User: The target is a possible transcriptional regulator from the Terrabacteria group, and the binder is a nanobody.

Target sequence: MTGLSNYFRTRAALVTGTVDAIVEREMSEVGVLAPTSAEDLVDALCGLIDYTNVANRTVTAARLVLFLEASHDPALREALARGRAAMEASAVSAFHRLGARDPQTAATAVMACAEGLILHRIARHDTADPRPTFELVVRAAVS

Starting nanobody: DVQLVESGGGLVQPGGSLRLSCAASESIANTKYEAWYRQGPGEQRELVAVILINGEIEYADSVKGRFTISRDNAKNMVYLLMSNLRPEDTAVYYCNRNYKRPWGQGTQVTVSS

The two are predicted to dock like this:
Amino acid sequence: MTGLSNYFRTRAALVTGTVDAIVEREMSEVGVLAPTSAEDLVDALCGLIDYTNVANRTVTAARLVLFLEASHDPALREALARGRAAMEASAVSAFHRLGARDPQTAATAVMACAEGLILHRIARHDTADPRPTFELVVRAAVS
Amino acid sequence: DVQLVESGGGLVQPGGSLRLSCAASESIANTKYEAWYRQGPGEQRELVAVILINGEIEYADSVKGRFTISRDNAKNMVYLLMSNLRPEDTAVYYCNRNYKRPWGQGTQVTVSS
Repeated sequence: MTGLSNYFRTRAALVTGTVDAIVEREMSEVGVLAPTSAEDLVDALCGLIDYTNVANRTVTAARLVLFLEASHDPALREALARGRAAMEASAVSAFHRLGARDPQTAATAVMACAEGLILHRIARHDTADPRPTFELVVRAAVS
Repeated sequence: DVQLVESGGGLVQPGGSLRLSCAASESIANTKYEAWYRQGPGEQRELVAVILINGEIEYADSVKGRFTISRDNAKNMVYLLMSNLRPEDTAVYYCNRNYKRPWGQGTQVTVSS
């Protein structure tokens, strides 16, 4: 159904943009905290998980569906990538300040970890504390 | 080290109200985020309400319209006013600032007829 598929993509882009704006605002606030250590960054990442999963759970769940749809839709992939630009830049800057050898790779690893933890909480009802996982990934990323 | 002390919990009937308070043992410089969490029996601690750095407030869907977070900057206090309480609101309630550990001892809220 061509009309329904186009409607879904348009609605998906709007929902994704809203979720990305909320996450961008929270990451900007992490930048104001200016983490000066791996521990400060882990604290901020744990707060991000809490905020994203609780404050707007319906939109977050819809984003996971859109993420899966992007595997088949290059235009949706591009929209999702653009909506994350500020968050990616903030993460790269944080790892650069912490002395990471490869801040881009570090940011990619931590963001993938955060996305996986959000997925686990939404899809699998995982209640595990995210802190040990972030401590592991962040320590590796700054070494 | 700053400790956060939660108070105001207790036993209340369904439909009742409570106001929780969060005091710091010392003045907290640079406080940017203030939040209330709760943890029911055998559950993970979950975010209930938050005041963001720009003053915007967010609530978990399960408490929207019933709970109100506020702060008094002059007294360095954060509050959670809980109205129309339900048995599923039974939990230990914790406040948190700047997403930092350690957690306080919390204050128990029990909603039971």

What is the site like?

Advisor: It is mostly helical. Target residues V32, L33, G47, Y51, V54 and A55 offer packing surfaces among acidic groups such as E24, E29, D40, D43 and D50, and the basic R25, R57 and R131. Numbering is sequential along each chain, with no antibody scheme. All structures and outcomes here are computed predictions, and real binding may differ.

User: The first step is Y59V in CDR2, where the binder's tyrosine grazes target V54. What happens?

Advisor: The prediction is about level, and the baseline stays. The variant cannot be placed reliably on the target, so its contacts offer no explanation.

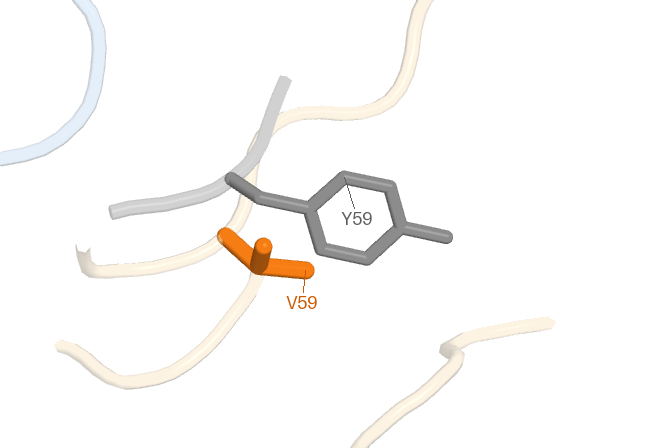
Y59V, with no target residue near enough to draw; close-ups show the old side chain in gray, the new one in orange and target residues in blue. Dashes in these pictures mark polar contacts in a single prediction; the text goes by what most predictions agree on, which may be fewer bonds.

User: What about L52N with E58D? Binder L52 rests on target Y51, while binder E58 forms a salt bridge with target R25 and touches A55.

Advisor: The pair comes out ahead in the prediction and becomes the baseline. Binder N52 only brushes target S28, but D58 lies against target Y51 and hydrogen-bonds to it. The shorter acid may suit that tyrosine, though neither mutation can be credited alone.

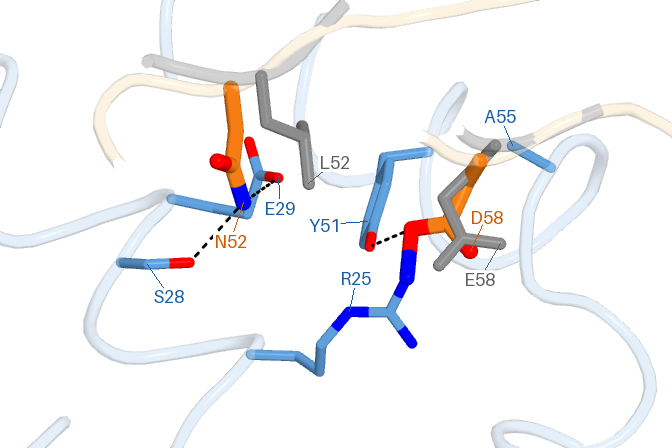
L52N and E58D with target R25, S28, E29, Y51 and A55.

User: Next are E56D and N98V. Binder E56 now sits near the similarly charged target E24, and N98 in CDR3 has no stable contact.

Advisor: The modelled interface deteriorates sharply, and no reliable placement emerges. Aspartate keeps the negative charge, and valine might disturb CDR3, but their effects cannot be separated.

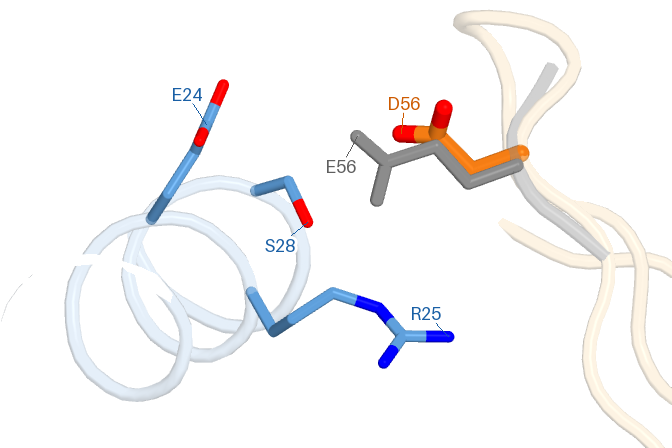
E56D overlaid on the baseline's pose, with target E24, R25 and S28.

User: And K32M with Y99M? K32 in CDR1 lies against target V32 and L33, and Y99 in CDR3 against target G47.

Advisor: This variant falls far behind in the prediction. Its position on the target is uncertain. Both loops may lose useful packing, though either mutation could be responsible.

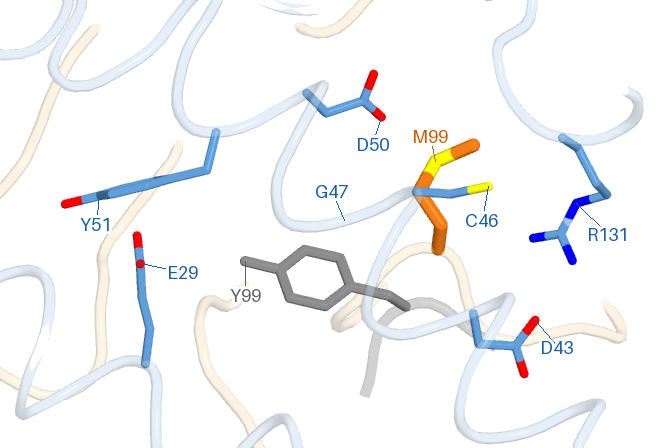
Y99M amid target residues including D43, G47, D50 and Y51.

User: What does V50A do? This CDR2 valine touches target Y51.

Advisor: It causes a large deterioration in the modelled interface, leaving no dependable pose. Alanine is probably too small to fill the space beside the target's aromatic ring.

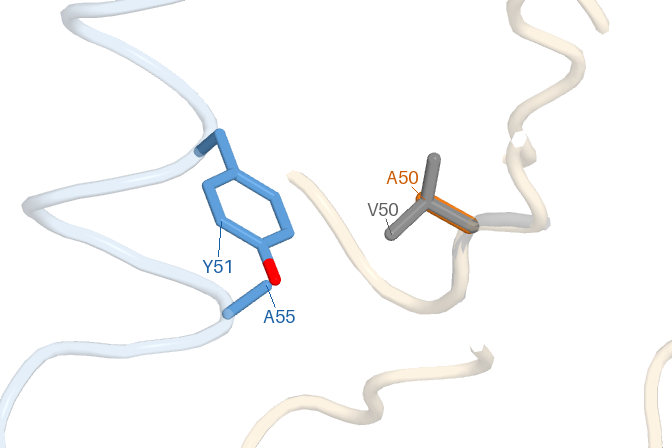
V50A superimposed on the baseline's pose, with target Y51 and A55.

User: How about E56R, at the binder glutamate near target E24?

Advisor: The modelled interface improves, and E56R joins L52N and E58D in the baseline. The arginine forms a salt bridge with target E24, so the likely gain is that a repulsion becomes an attraction.

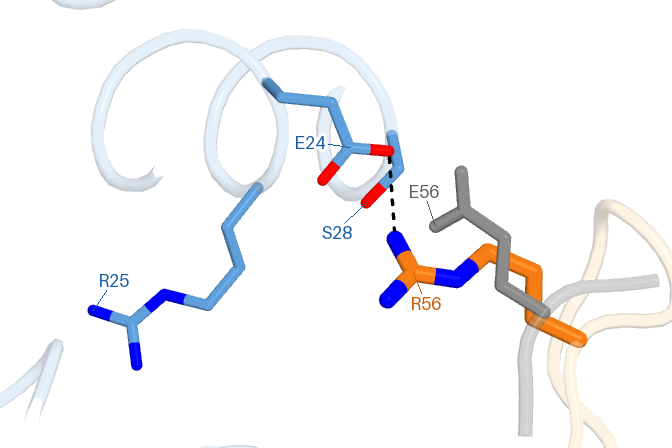
E56R beside target E24, R25 and S28.

User: The next step combines R56N and Y99L. Binder R56 pairs with target E24, and binder Y99 now contacts target V32, D43, A44 and G47.

Advisor: Together they come out far behind in the prediction. Binder N56 just skims target R25, and L99 rests on target L33. Losing both the salt bridge and the ring's broad packing plausibly explains the drop.

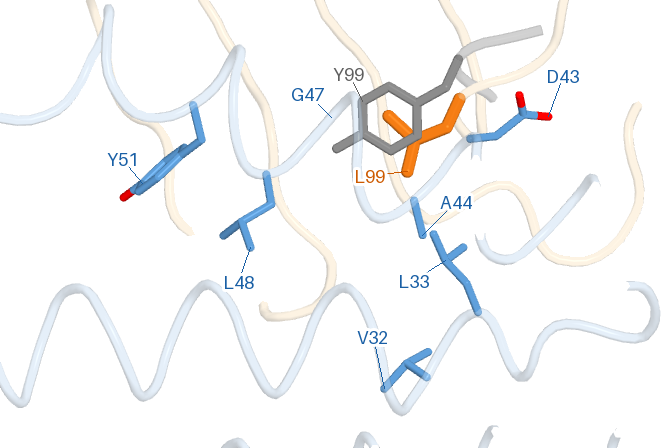
Y99L with target V32, L33, D43, A44 and G47.

User: What about Y59W with K100D? Binder Y59 has no persistent contact, while K100 in CDR3 forms a salt bridge with target D40.

Advisor: The modelled interface deteriorates greatly, with no trustworthy pose. Placing an acid beside target D40 is a likely cause, but the bulky tryptophan could also contribute.

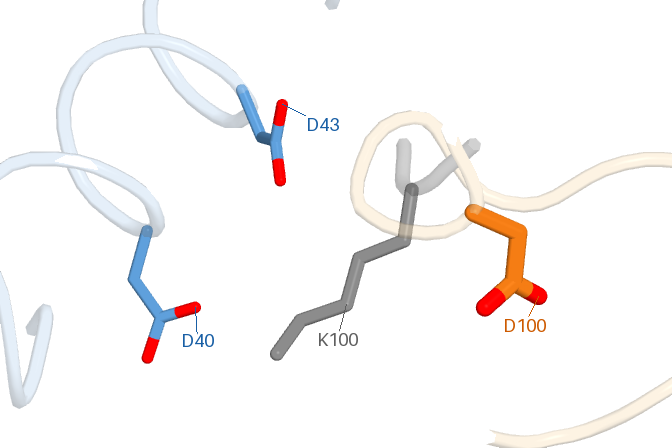
K100D laid over the baseline's pose, with target D40 and D43.

User: And D58Q? The binder's aspartate touches target Y51 and hydrogen-bonds to it.

Advisor: That comes out behind in the prediction. Glutamine touches target Y51 and A55 but lacks the hydrogen bond. The pose shifts, so that binder N52 hydrogen-bonds to target E29, while binder R56 pairs with that glutamate and hydrogen-bonds to target Y51. These gains apparently do not replace the fit of the short aspartate.

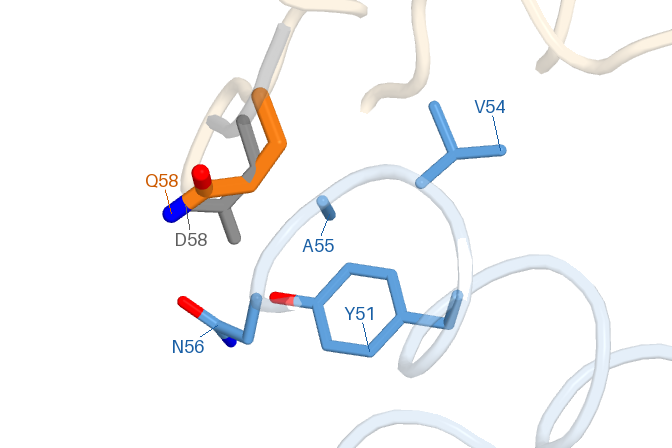
D58Q near target Y51, V54, A55 and N56.

User: What does Y99L do alone, replacing the ring that covers target V32, D43, A44 and G47?

Advisor: The modelled interface deteriorates. Leucine keeps only the contact with target G47. Glycine leaves a helix surface exposed, and a flat ring probably covers it better than a branched side chain does.

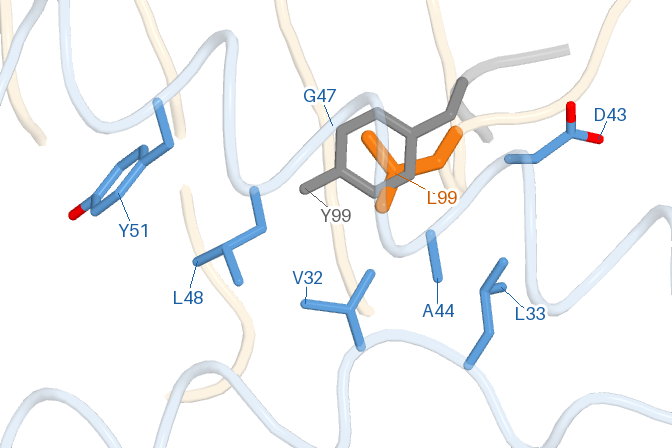
Y99L among target V32, L33, D43, A44, G47, L48 and Y51.

User: Next is R101Y. This CDR3 arginine lies against target R131, although both are positive.

Advisor: The prediction puts it far behind, without a clear placement. Removing a like charge is not enough here. Arginines can stack their flat ends together, which may be an arrangement tyrosine cannot reproduce at this spot.

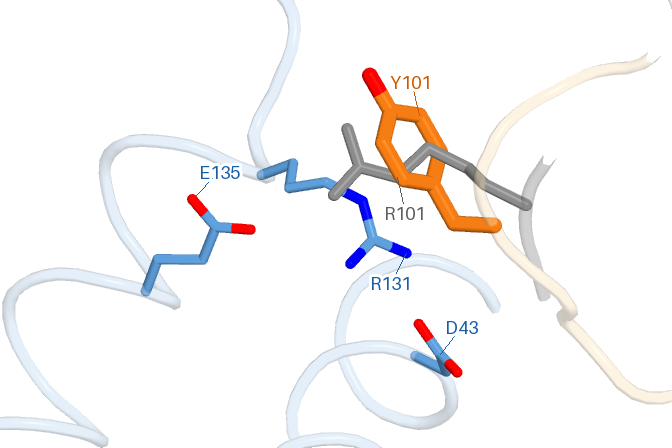
R101Y with target D43, R131 and E135.

User: How does R56Y fare, at the arginine paired with target E24?

Advisor: There is a steep deterioration in the modelled interface, and the pose becomes uncertain. Tyrosine cannot form the salt bridge, and its rigid ring may fit poorly in this polar patch.

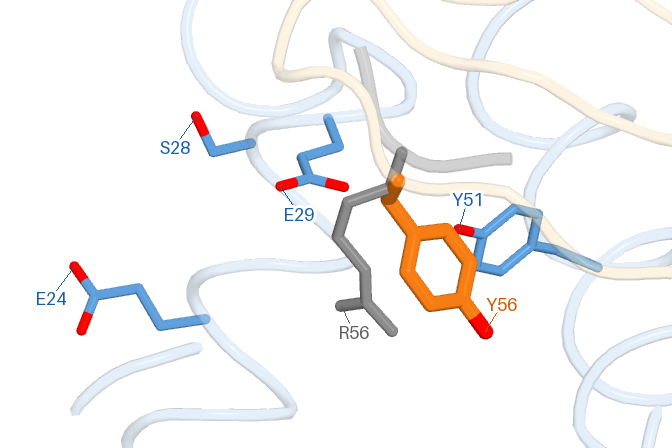
R56Y with target E24, S28, E29 and Y51.

User: And R101H, again changing the binder's neighbor of target R131?

Advisor: Histidine lands far behind in the prediction, with no reliable pose to inspect. It is shorter and mostly neutral, so arginine's reach or charge may be what is missing.

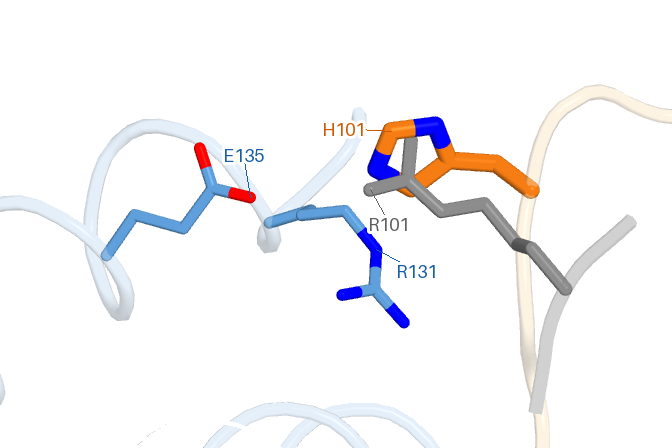
R101H beside target R131 and E135.

User: What about R101E, which reverses the binder's charge next to target R131?

Advisor: It comes out behind in the prediction, though less so than tyrosine or histidine. The glutamate touches target R131 and forms a salt bridge with it. As the pose shifts, binder R56 pairs with target E29 and binder K100 with target D43. Binder Y99 gains a backbone hydrogen bond with target R131 but leaves target A44. These contacts do not readily explain the loss, and they show that added salt bridges need not improve a design.

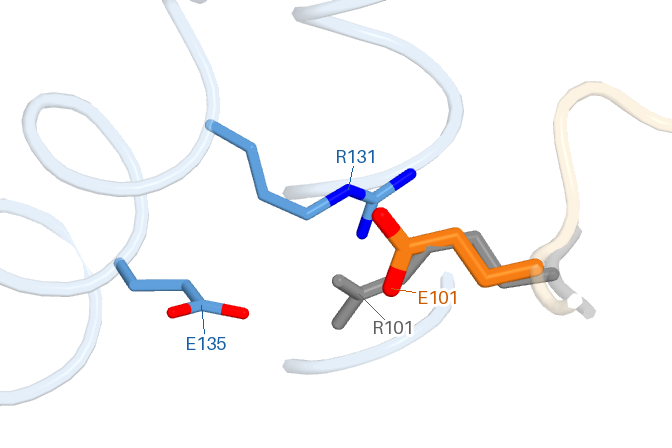
R101E with target R131 and E135.

User: What happens with R56M, where the arginine bridges to target E24?

Advisor: The modelled interface deteriorates. Methionine settles against target R25 instead. It retains much of arginine's length, which suggests that a long side chain without the charge is insufficient.

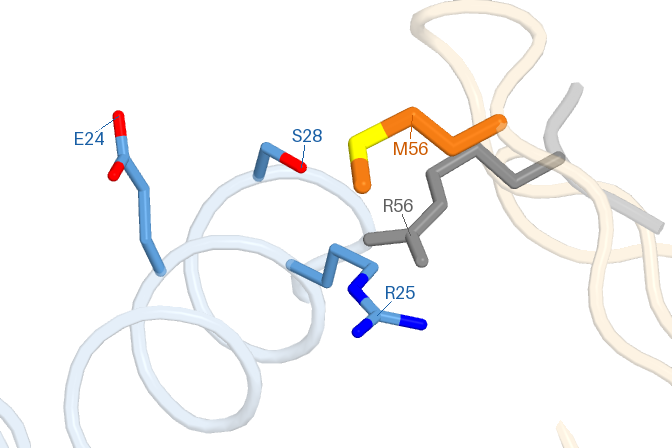
R56M near target E24, R25 and S28.

User: And R56N alone, replacing that same partner of target E24?

Advisor: It falls behind in the prediction. The short, neutral asparagine finds no lasting target contact, again pointing to charge and reach. R56N and Y99L each cost less alone than together, so both probably contribute to their combined result.

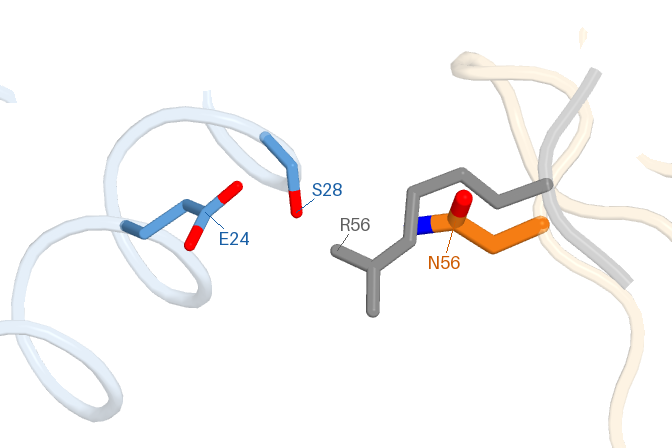
R56N with target E24 and S28.

User: How about Y99F? The binder's tyrosine rests on target V32, D43, A44 and G47.

Advisor: This comes out ahead in the prediction and is carried into the baseline. Phenylalanine lies against target L33 and G47, and binder Y33 gains packing with target L33 and Y51. Dropping the hydroxyl while keeping the ring may suit this nonpolar patch and let CDR1 settle alongside.

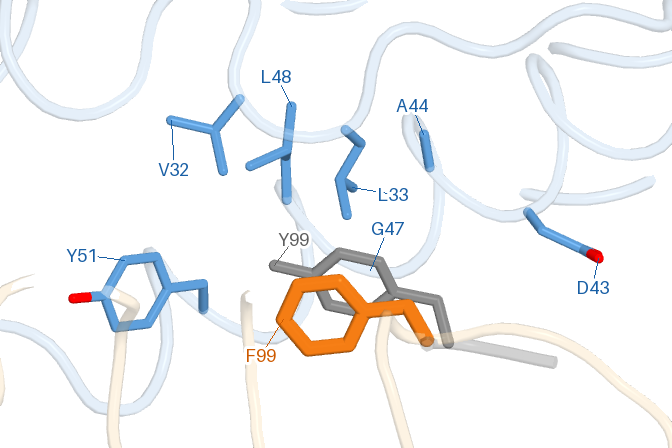
Y99F with target V32, L33, D43, A44, G47 and Y51.

User: What does V50L do, at the valine touching target Y51?

Advisor: The modelled interface is essentially unchanged, so the baseline keeps valine. Leucine touches target Y51 too. Taken with V50A, this suggests that the position needs enough hydrophobic bulk and tolerates a little extra.

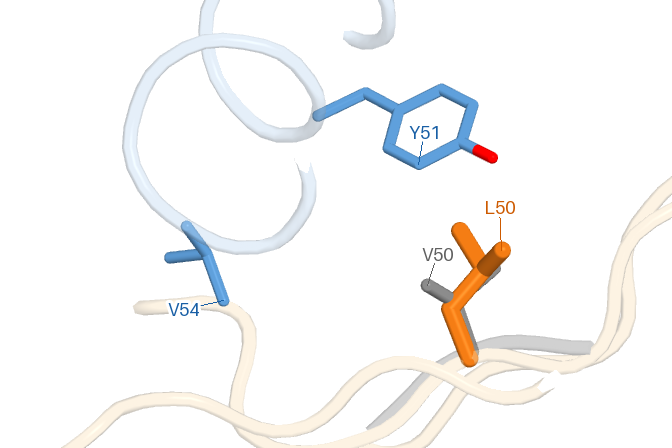
V50L beside target Y51 and V54.

User: Which design is best overall?

Advisor: The one carrying L52N, E56R, E58D and Y99F. It comes out far ahead of the start in the prediction, and its interface is modelled with confidence.

Final nanobody: DVQLVESGGGLVQPGGSLRLSCAASESIANTKYEAWYRQGPGEQRELVAVININGRIDYADSVKGRFTISRDNAKNMVYLLMSNLRPEDTAVYYCNRNFKRPWGQGTQVTVSS

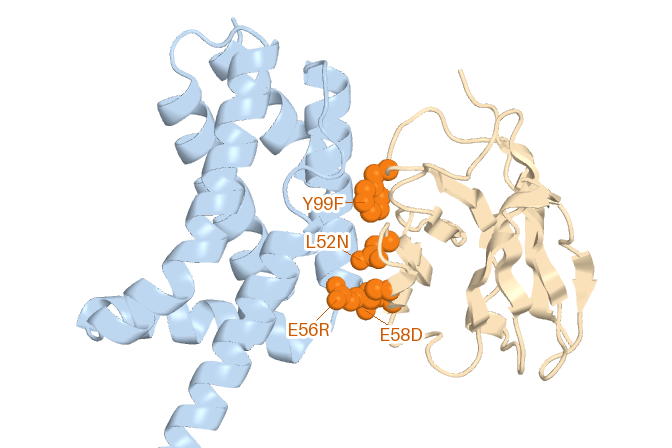
The whole final complex, with the target in pale blue, the binder in pale orange and the side chains that differ from the start as orange spheres.

User: What does this target want from a binder?

Advisor: The predictions favor a close fit around target Y51. Binder Y33 and a hydrophobic residue at 50, either valine or leucine, provide packing, while the short polar N52 and D58 both hydrogen-bond to it in the final model. Nearby, target L33 and G47 suit an aromatic ring at binder position 99, preferably phenylalanine.

Around this core, the predictions favor long, positive side chains at binder positions 56 and 101, and probably 100, which is never changed alone. Binder K100 pairs with target D40. In the final model, binder R101 forms salt bridges with target E39 and D43, which may explain its value despite the neighboring target R131. Arginine is the best residue tried at 56, but the final model places it near target R25 without the E24 salt bridge, so that explanation remains tentative.

The framework also takes part, although no step tests these contacts. Binder Y37 hydrogen-bonds to target D50, binder L47 touches target D50 and V54, and binder D61 pairs with target R57.

In the binder, the predictions argue against shrinking 50 to alanine, putting glutamine at 58, giving up the ring at 99, or replacing the arginines at 56 and 101 with the neutral or acidic residues tried, even where a nearby like charge seems to invite it.